Biochemist: The target is a pyocin knob domain-containing protein from Corynebacterium, possibly just one domain of it. The binder is a nanobody, and both chains are numbered sequentially.

Target: MGLRKISEPITTLEQGVDLDTITTTGVYHQNYNVNTSLDLNYPVTSAGLLEVHTPENGAMIYQRYTAFKSGNAFYRGRYMGKWYPWRKILTD

Starting nanobody: EVQLVESGGGLVQTGDSLRLSCAASGSLSIIAIMAWFRQAPGKQRELVARVATDGDARYADFAKVRFTISRDTAKQTVYLQMSSLRPEDTAVYYCAVSDRARVYWGQGTQVTVSS

Structure prediction before any mutation:
Amino acid sequence: MGLRKISEPITTLEQGVDLDTITTTGVYHQNYNVNTSLDLNYPVTSAGLLEVHTPENGAMIYQRYTAFKSGNAFYRGRYMGKWYPWRKILTD
Amino acid sequence: EVQLVESGGGLVQTGDSLRLSCAASGSLSIIAIMAWFRQAPGKQRELVARVATDGDARYADFAKVRFTISRDTAKQTVYLQMSSLRPEDTAVYYCAVSDRARVYWGQGTQVTVSS
């Protein structure tokens, strides 16, 4: 299985979305490279899939982003209102 | 429900300065990001600058030197100070708010820079 449940709807990310504001558990997809920007807190300038998970108390938000073309994956977390930098998931 | 009202656009000459304002009505979360985008004729709408509630600002490369974004959180208002304007800055400028997968757009304000 990929990074999402087959039965879950995927929310399309429109132009202008800043990934720092995506704090609700769900699966999201940015369809277009031109809508991605490091200044909008995407980890790369590539269309891709965003997965977001958060504990019930909301203290921690976990994001994972998979770039469509390369398949490179990135992750980061948010704790006490602060985002930590994106890190690339390394594969051999 | 969020509504955005832009103001401050107009016709100016090369080298002039112009300040755009955008006020948001309705409730914004404390994580909401306010931003300016622009769209020139025949081009895709592009980010100019964005600013977080704490004042953290980021700029597209073309805007880094000549434009300054700022935000008055108490008034829910974002500003774009544009300096040393050039004809290539001619575009419709849009205020935008990104808030938890939703993006709200203003109607746009025309900025025209003549030679």

Where is the site?

Structural biologist: Mostly on target loops, around Gln15 to Thr24 and Leu38 to Asn41, with strand residues Tyr28 and Arg78 alongside. Every structure and binding outcome here is computed, and none is measured.

Biochemist: Starting from that nanobody as the working design, do we keep or toss p.Ala101Ile?

Structural biologist: Toss; predicted binding worsens. Ala101 in CDR3 grazes target Val17, Ile22 and Tyr28. With isoleucine no reliable pose emerges, perhaps because a branched side chain lacks room.

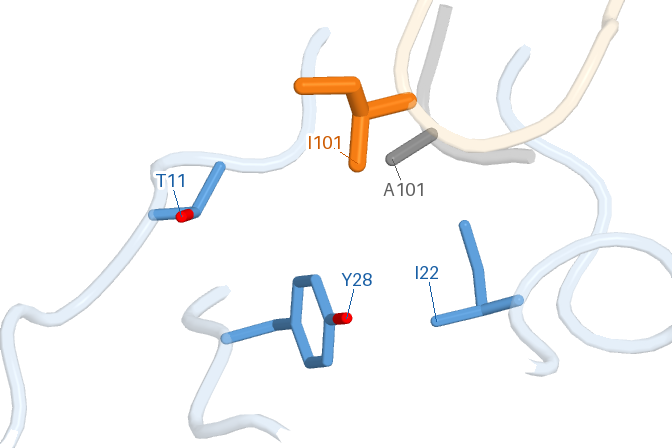
Binder p.Ala101Ile, old side chain gray and new orange, with target Thr11, Ile22 and Tyr28 in blue. Dashes in these pictures mark polar contacts in a single prediction; the description keeps to bonds found in a majority of the models.

Biochemist: Would it bind better or worse after p.Arg50Val + p.Ser98Tyr?

Structural biologist: Far worse, by prediction. Arg50 in CDR2 forms a salt bridge with target Asp18 and hydrogen-bonds to the Asp39 backbone. Ser98 in CDR3 rests against target Val17 and hydrogen-bonds to Thr21 and the Asp18 backbone. The variant has no dependable pose, and either lost charge or added bulk could be responsible.

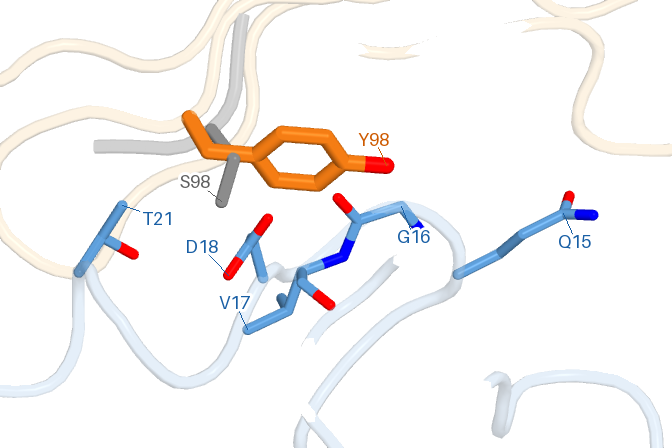
Binder p.Ser98Tyr overlaid on the earlier pose, with target Val17, Asp18 and Thr21.

Biochemist: Would p.Ser98Leu hurt binding?

Structural biologist: Yes, it's predicted to hurt badly, leaving no convincing pose. Leucine lacks serine's hydrogen-bonding hydroxyl and probably crowds the target loop.

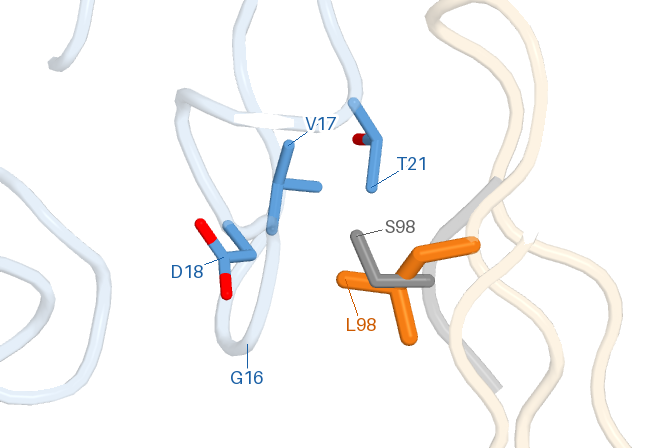
Binder p.Ser98Leu with target Gly16, Val17, Asp18 and Thr21.

Biochemist: Rank p.Ile33Val + p.Tyr59Arg against the working design.

Structural biologist: The variant is predicted to be stronger and becomes the working design. Val33 in CDR1 lies against target Asp18 and Thr21, as isoleucine does. Position 59 in CDR2 only brushes target Asp39 either way. Arginine might suit that acidic neighborhood, but the contacts don't explain the gain.

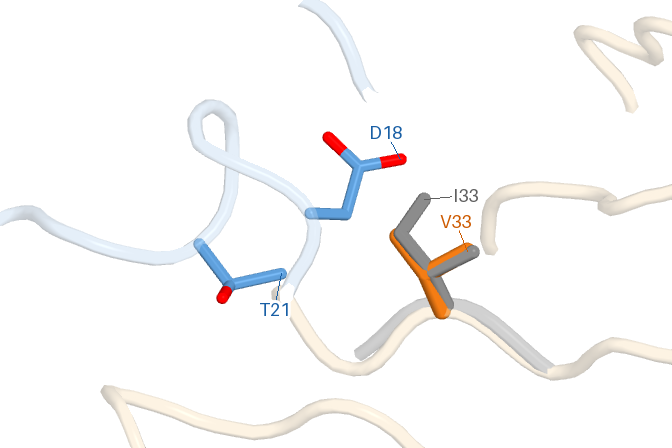
Binder p.Ile33Val with target Asp18 and Thr21.

Biochemist: What is the impact of p.Arg50Tyr + p.Arg100Lys + p.Val103Tyr?

Structural biologist: Strongly negative, most likely, with no reliable pose. Tyrosine cannot replace Arg50's salt bridge to target Asp18. In CDR3, Arg100 bonds through its backbone to target Thr21, while Val103 covers target Gly16 and Val17, where a ring may not fit. The effects can't be separated.

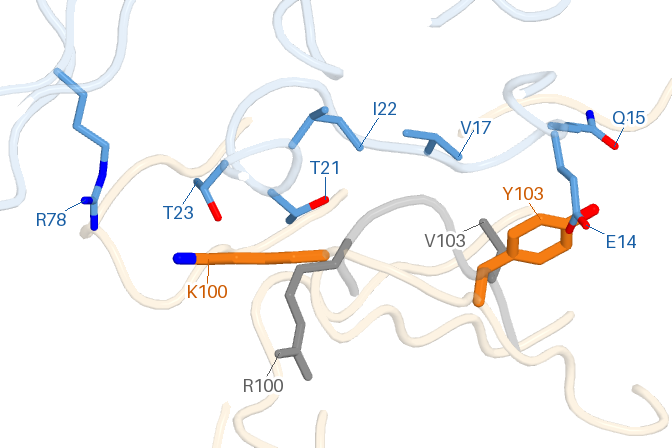
Binder p.Arg100Lys + p.Val103Tyr overlaid on the earlier pose, with target Gln15, Val17 and Thr21.

Biochemist: Does p.Asp99Tyr bind less or more avidly?

Structural biologist: Less avidly, in the model. Either residue at this CDR3 position just skims target Thr21. Elsewhere, binder Ala101 gains contact with target Tyr28, and Val103 with Glu14, but Ile31 loses Thr21 and Thr23, and Ser98 loses its packing against Val17. The loops may be shifting.

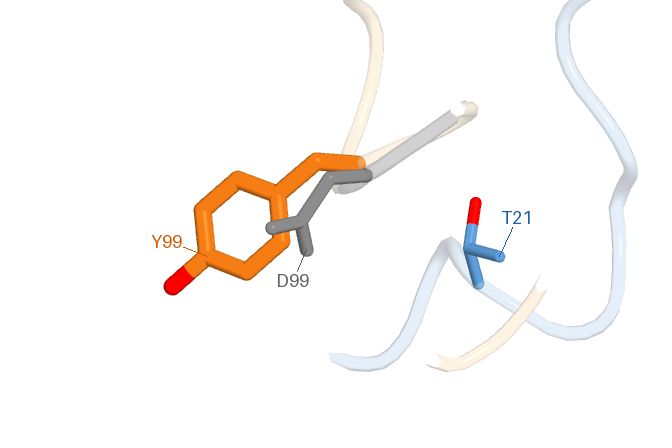
Binder p.Asp99Tyr with target Thr21.

Biochemist: Keep or toss p.Arg100Asn?

Structural biologist: Keep; predicted binding improves, so this is the working design. Asn100 retains the backbone bond to target Thr21, pairs with that residue's own backbone, and hydrogen-bonds to Thr24. A short amide seems well matched to this threonine-rich loop. Binder Arg45, Ala101 and Trp105 also settle against target Gln15, Tyr28 and Gly16, respectively.

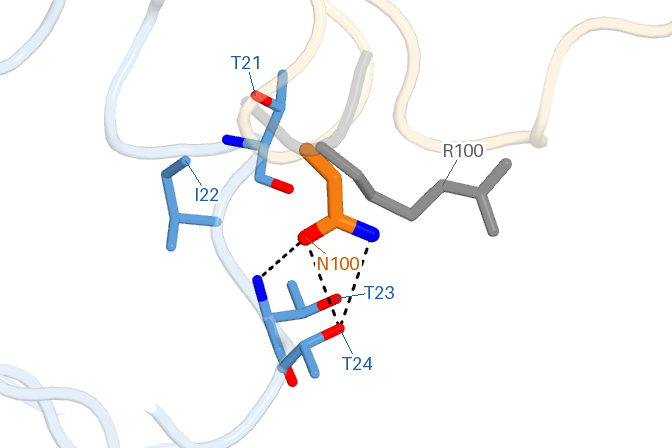
Binder p.Arg100Asn with target Thr21, Ile22, Thr23 and Thr24.

Biochemist: Better or worse after p.Ile31Asp + p.Ala101Pro?

Structural biologist: Much worse, the prediction says. Ile31 in CDR1 leans on target Thr21 and Thr23, whereas aspartate finds no lasting partner. Pro101 leaves target Tyr28 and merely grazes Met60 and Tyr79. Binder Asn100 loses its backbone pairing with Thr21, possibly because the neighboring proline constrains the loop.

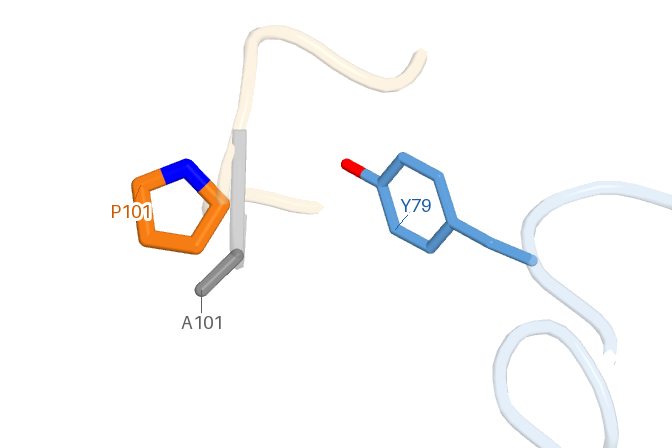
Binder p.Ala101Pro with target Tyr79, the old binder overlaid on the new pose.

Biochemist: Would p.Arg50Lys hurt?

Structural biologist: Yes, it's expected to. Lysine keeps the salt bridge to target Asp18 and bonds to the Asp39 backbone. Yet binder Val33 loses Asp18, and framework Phe37 and Arg45 lose contacts with target Gln15. Charge alone seems insufficient; arginine's broad, flat tip may seat the binder better.

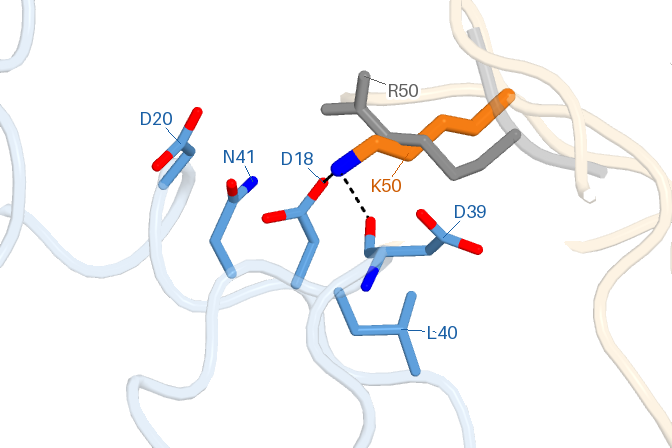
Binder p.Arg50Lys with target Asp18, Asp20 and Asp39.

Biochemist: How does p.Ile31Asp + p.Val33Ile rank against the working design?

Structural biologist: The working design is predicted to bind more strongly. Asp31 trades the contacts with target Thr21 and Thr23 for a salt bridge to Arg78. Ile33 touches the same residues as valine, and binder Phe37 loses target Gln15. A new salt bridge evidently doesn't guarantee a gain.

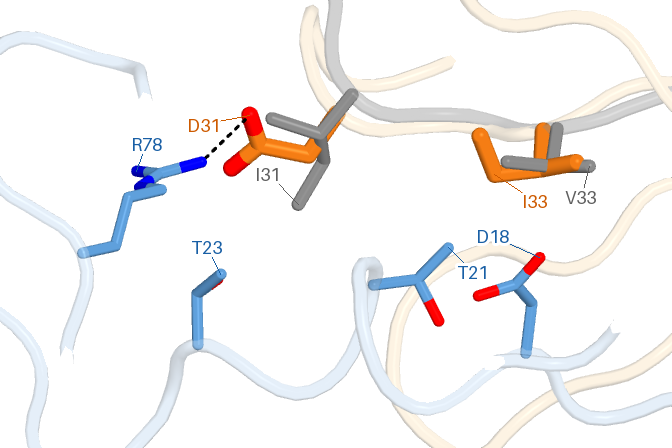
Binder p.Ile31Asp + p.Val33Ile with target Asp18, Thr21, Thr23 and Arg78.

Biochemist: How would you describe the impact of p.Val33Arg + p.Arg58Lys + p.Asn100Arg?

Structural biologist: Very negative, most likely. Arg33 forms salt bridges with target Asp18 and Asp20 but leaves Thr21. Lys58 in CDR2 keeps target Asp39 and Asn41 while dropping arginine's bond to the Leu38 backbone. Arg100 loses asparagine's hydrogen bonds, and binder Ser98 loses its bond to Thr21. The loosened hold on Thr21 plausibly outweighs the new charge pairing.

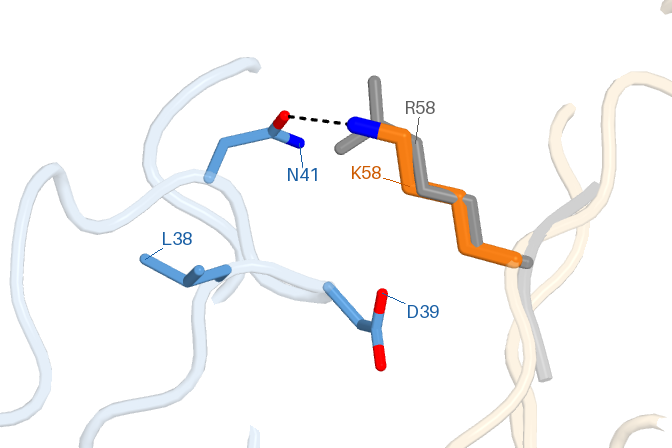
Binder p.Arg58Lys with target Leu38, Asp39 and Asn41.

Biochemist: Is p.Ile31Tyr + p.Arg50Pro + p.Asp99Pro less or more avid?

Structural biologist: Far less avid, as modelled, and the pose changes. Tyr31 and Pro99 make no persistent target contact, and Pro50 gives up the Asp18 salt bridge, only brushing target Met80. The prolines may also distort the binder's backbone.

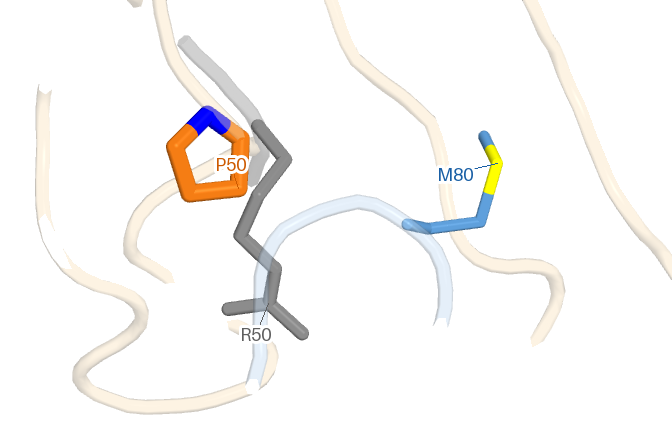
Binder p.Arg50Pro with target Met80, the old binder overlaid on the new pose.

Biochemist: Keep or toss p.Ser98Phe + p.Val103Asn?

Structural biologist: Toss; computed binding falls sharply, with no trustworthy pose. Phenylalanine replaces the hydroxyl that bonds to target Asp18 and Thr21, and asparagine puts a polar group where valine meets Gly16 and Val17. Either could hurt.

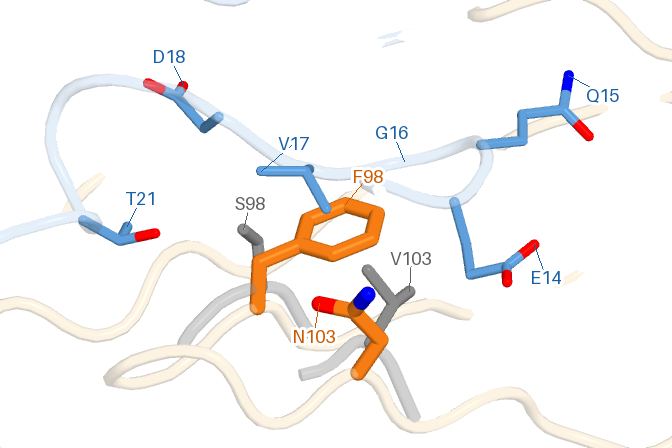
Binder p.Ser98Phe + p.Val103Asn overlaid on the earlier pose, with target Gly16, Val17, Asp18 and Thr21.

Biochemist: Better or worse after p.Ser98Asp?

Structural biologist: Far worse, the model suggests, and no pose is convincing. Aspartate is fairly small, but it cannot donate serine's hydrogen bond and would bring negative charge near target Asp18.

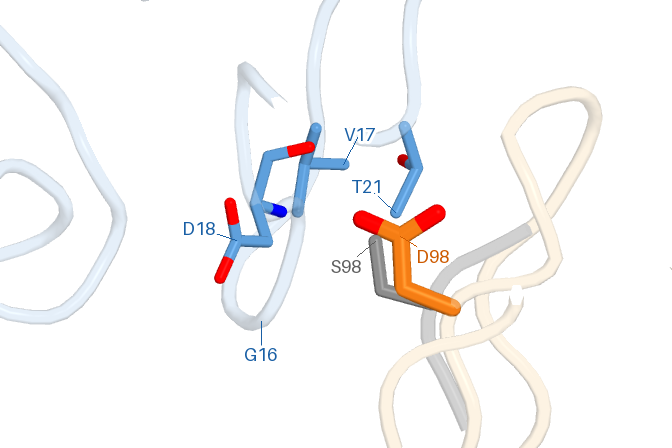
Binder p.Ser98Asp overlaid on the earlier pose, with target Val17, Asp18 and Thr21.

Biochemist: Would p.Ser98Thr hurt?

Structural biologist: Yes, it's predicted to. Threonine sits against target Val17 and Asp18 but makes none of serine's hydrogen bonds, and binder Trp105 loses target Gly16. The extra methyl probably keeps the hydroxyl from lining up.

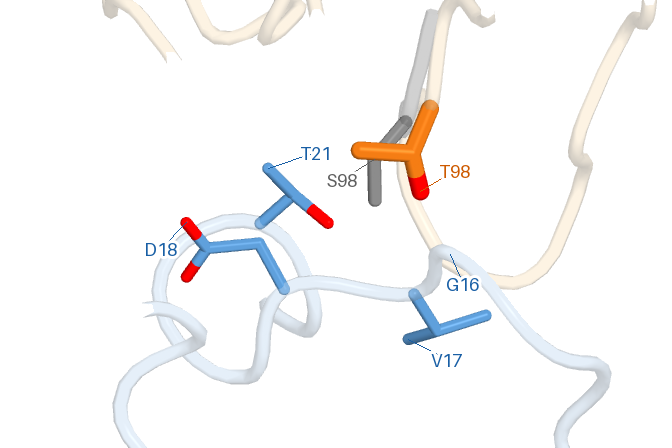
Binder p.Ser98Thr with target Gly16, Val17, Asp18 and Thr21.

Biochemist: Rank p.Arg50Glu + p.Ala101Tyr against the working design.

Structural biologist: The working design is much stronger by prediction, and the variant has no reliable pose. Glutamate would repel target Asp18 where arginine attracts it, and tyrosine may be too large for alanine's place against target Tyr28.

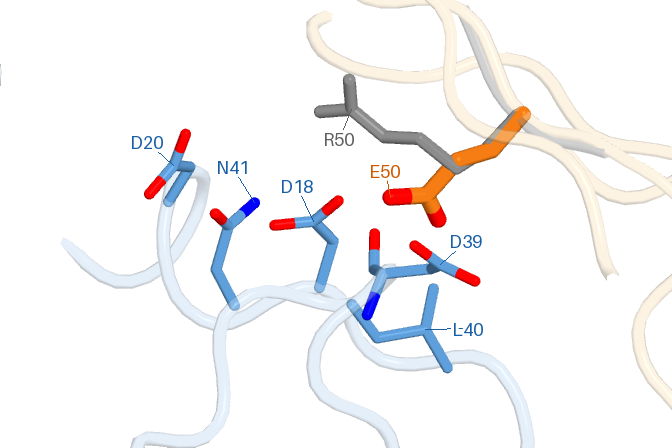
Binder p.Arg50Glu overlaid on the earlier pose, with target Asp18, Asp20 and Asp39.

Biochemist: What impact does p.Ile30Ser + p.Ile31Asn + p.Arg58Lys have?

Structural biologist: Positive, most likely, and it becomes the working design. Position 30 in CDR1 has no stable target contact before or after. Asn31 exchanges packing against target Thr21 and Thr23 for a hydrogen bond to Arg78. Lys58 again keeps Asp39 and Asn41 but loses Leu38. Less exposed hydrophobic surface in CDR1 may help, though no single mutation can take the credit.

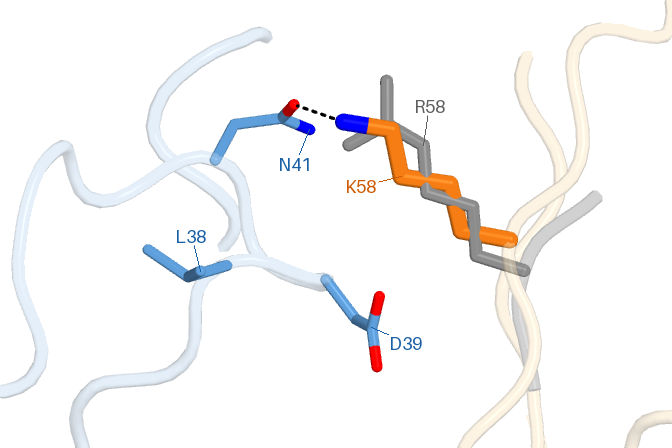
Binder p.Arg58Lys with target Leu38, Asp39 and Asn41.

Biochemist: Does p.Arg59Gln + p.Asp99Gln + p.Val103Leu bind less or more avidly?

Structural biologist: Much less avidly, by prediction, with no dependable pose. Arg59 and Asp99 only skim target Asp39 and Thr21, while Val103 lies against Gly16 and Val17. Leucine may fit poorly there, but the contacts don't settle the cause.

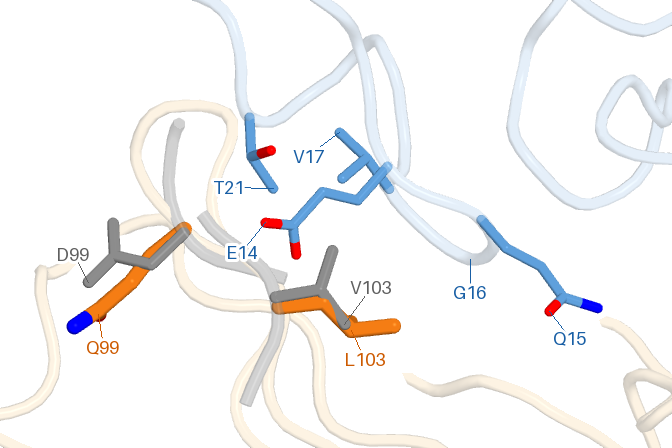
Binder p.Asp99Gln + p.Val103Leu with target Gly16, Val17 and Thr21.

Biochemist: Keep or toss p.Ser98Ala + p.Val103Thr?

Structural biologist: Toss; predicted binding worsens. Ala98 still touches target Val17 but loses the bonds to Asp18 and Thr21. Thr103 adds hydrogen bonds to target Glu14 and the Gln15 and Val17 backbones. Meanwhile binder Asn100 loses Thr23 and Thr24, and Arg45 loses a bond to Gln15, so the gains apparently don't cover the losses.

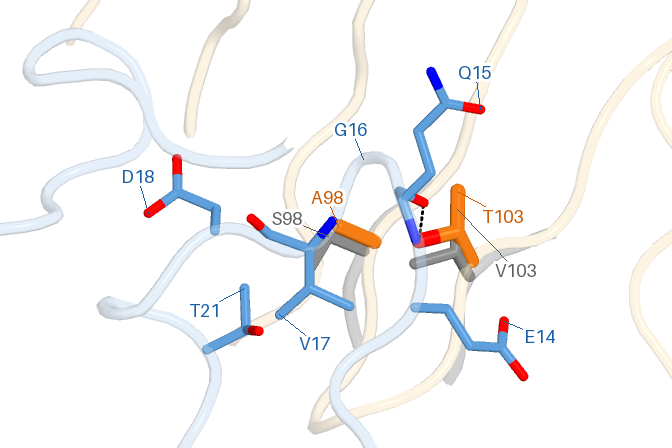
Binder p.Ser98Ala + p.Val103Thr with target Glu14, Gln15, Val17, Asp18 and Thr21.

Biochemist: Which design is best overall?

Structural biologist: The one carrying p.Ile30Ser + p.Ile31Asn + p.Ile33Val + p.Arg58Lys + p.Tyr59Arg + p.Arg100Asn. It is predicted to bind far better than the start, with a confidently modelled interface.

Final nanobody: EVQLVESGGGLVQTGDSLRLSCAASGSLSSNAVMAWFRQAPGKQRELVARVATDGDAKRADFAKVRFTISRDTAKQTVYLQMSSLRPEDTAVYYCAVSDNARVYWGQGTQVTVSS

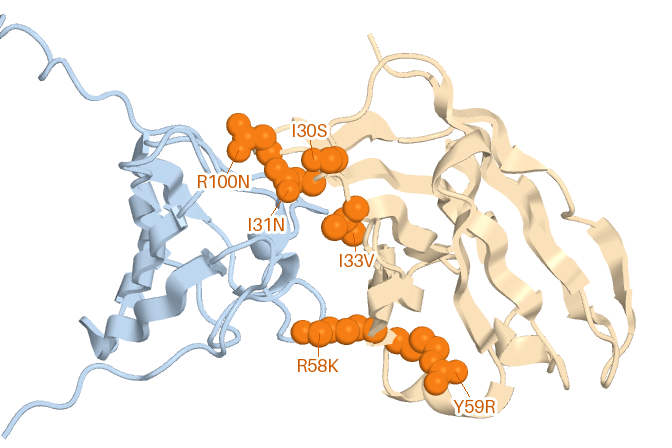
The final complex, target pale blue and binder pale orange, with side chains that differ from the start as orange spheres.

Biochemist: So what does this target want from a binder?

Structural biologist: The predictions favor serine at binder position 98, small and able to hydrogen-bond to target Asp18 and Thr21. They favor arginine at 50, facing Asp18 and Asp20, and asparagine at 100, bonding along Thr21, Thr23 and Thr24. Compact nonpolar residues appear to suit the surroundings: Ala101 against target Tyr28, Val103 against Gly16 and Val17, and Val33 against Asp18 and Thr21.

Binder Asn31 and Lys58 supply polar contacts to target Arg78 and Asn41, though their individual worth is unresolved. The framework contributes too, with Phe37, Arg45 and Trp105 at target Gln15 and Gly16, and Leu47 at Asp39 and Leu40.

The predictions argue against replacing Ser98 or Arg50, even conservatively, against bulk at 99 or 101, and against gaining new contacts at the expense of the hydrogen bonds around target Thr21.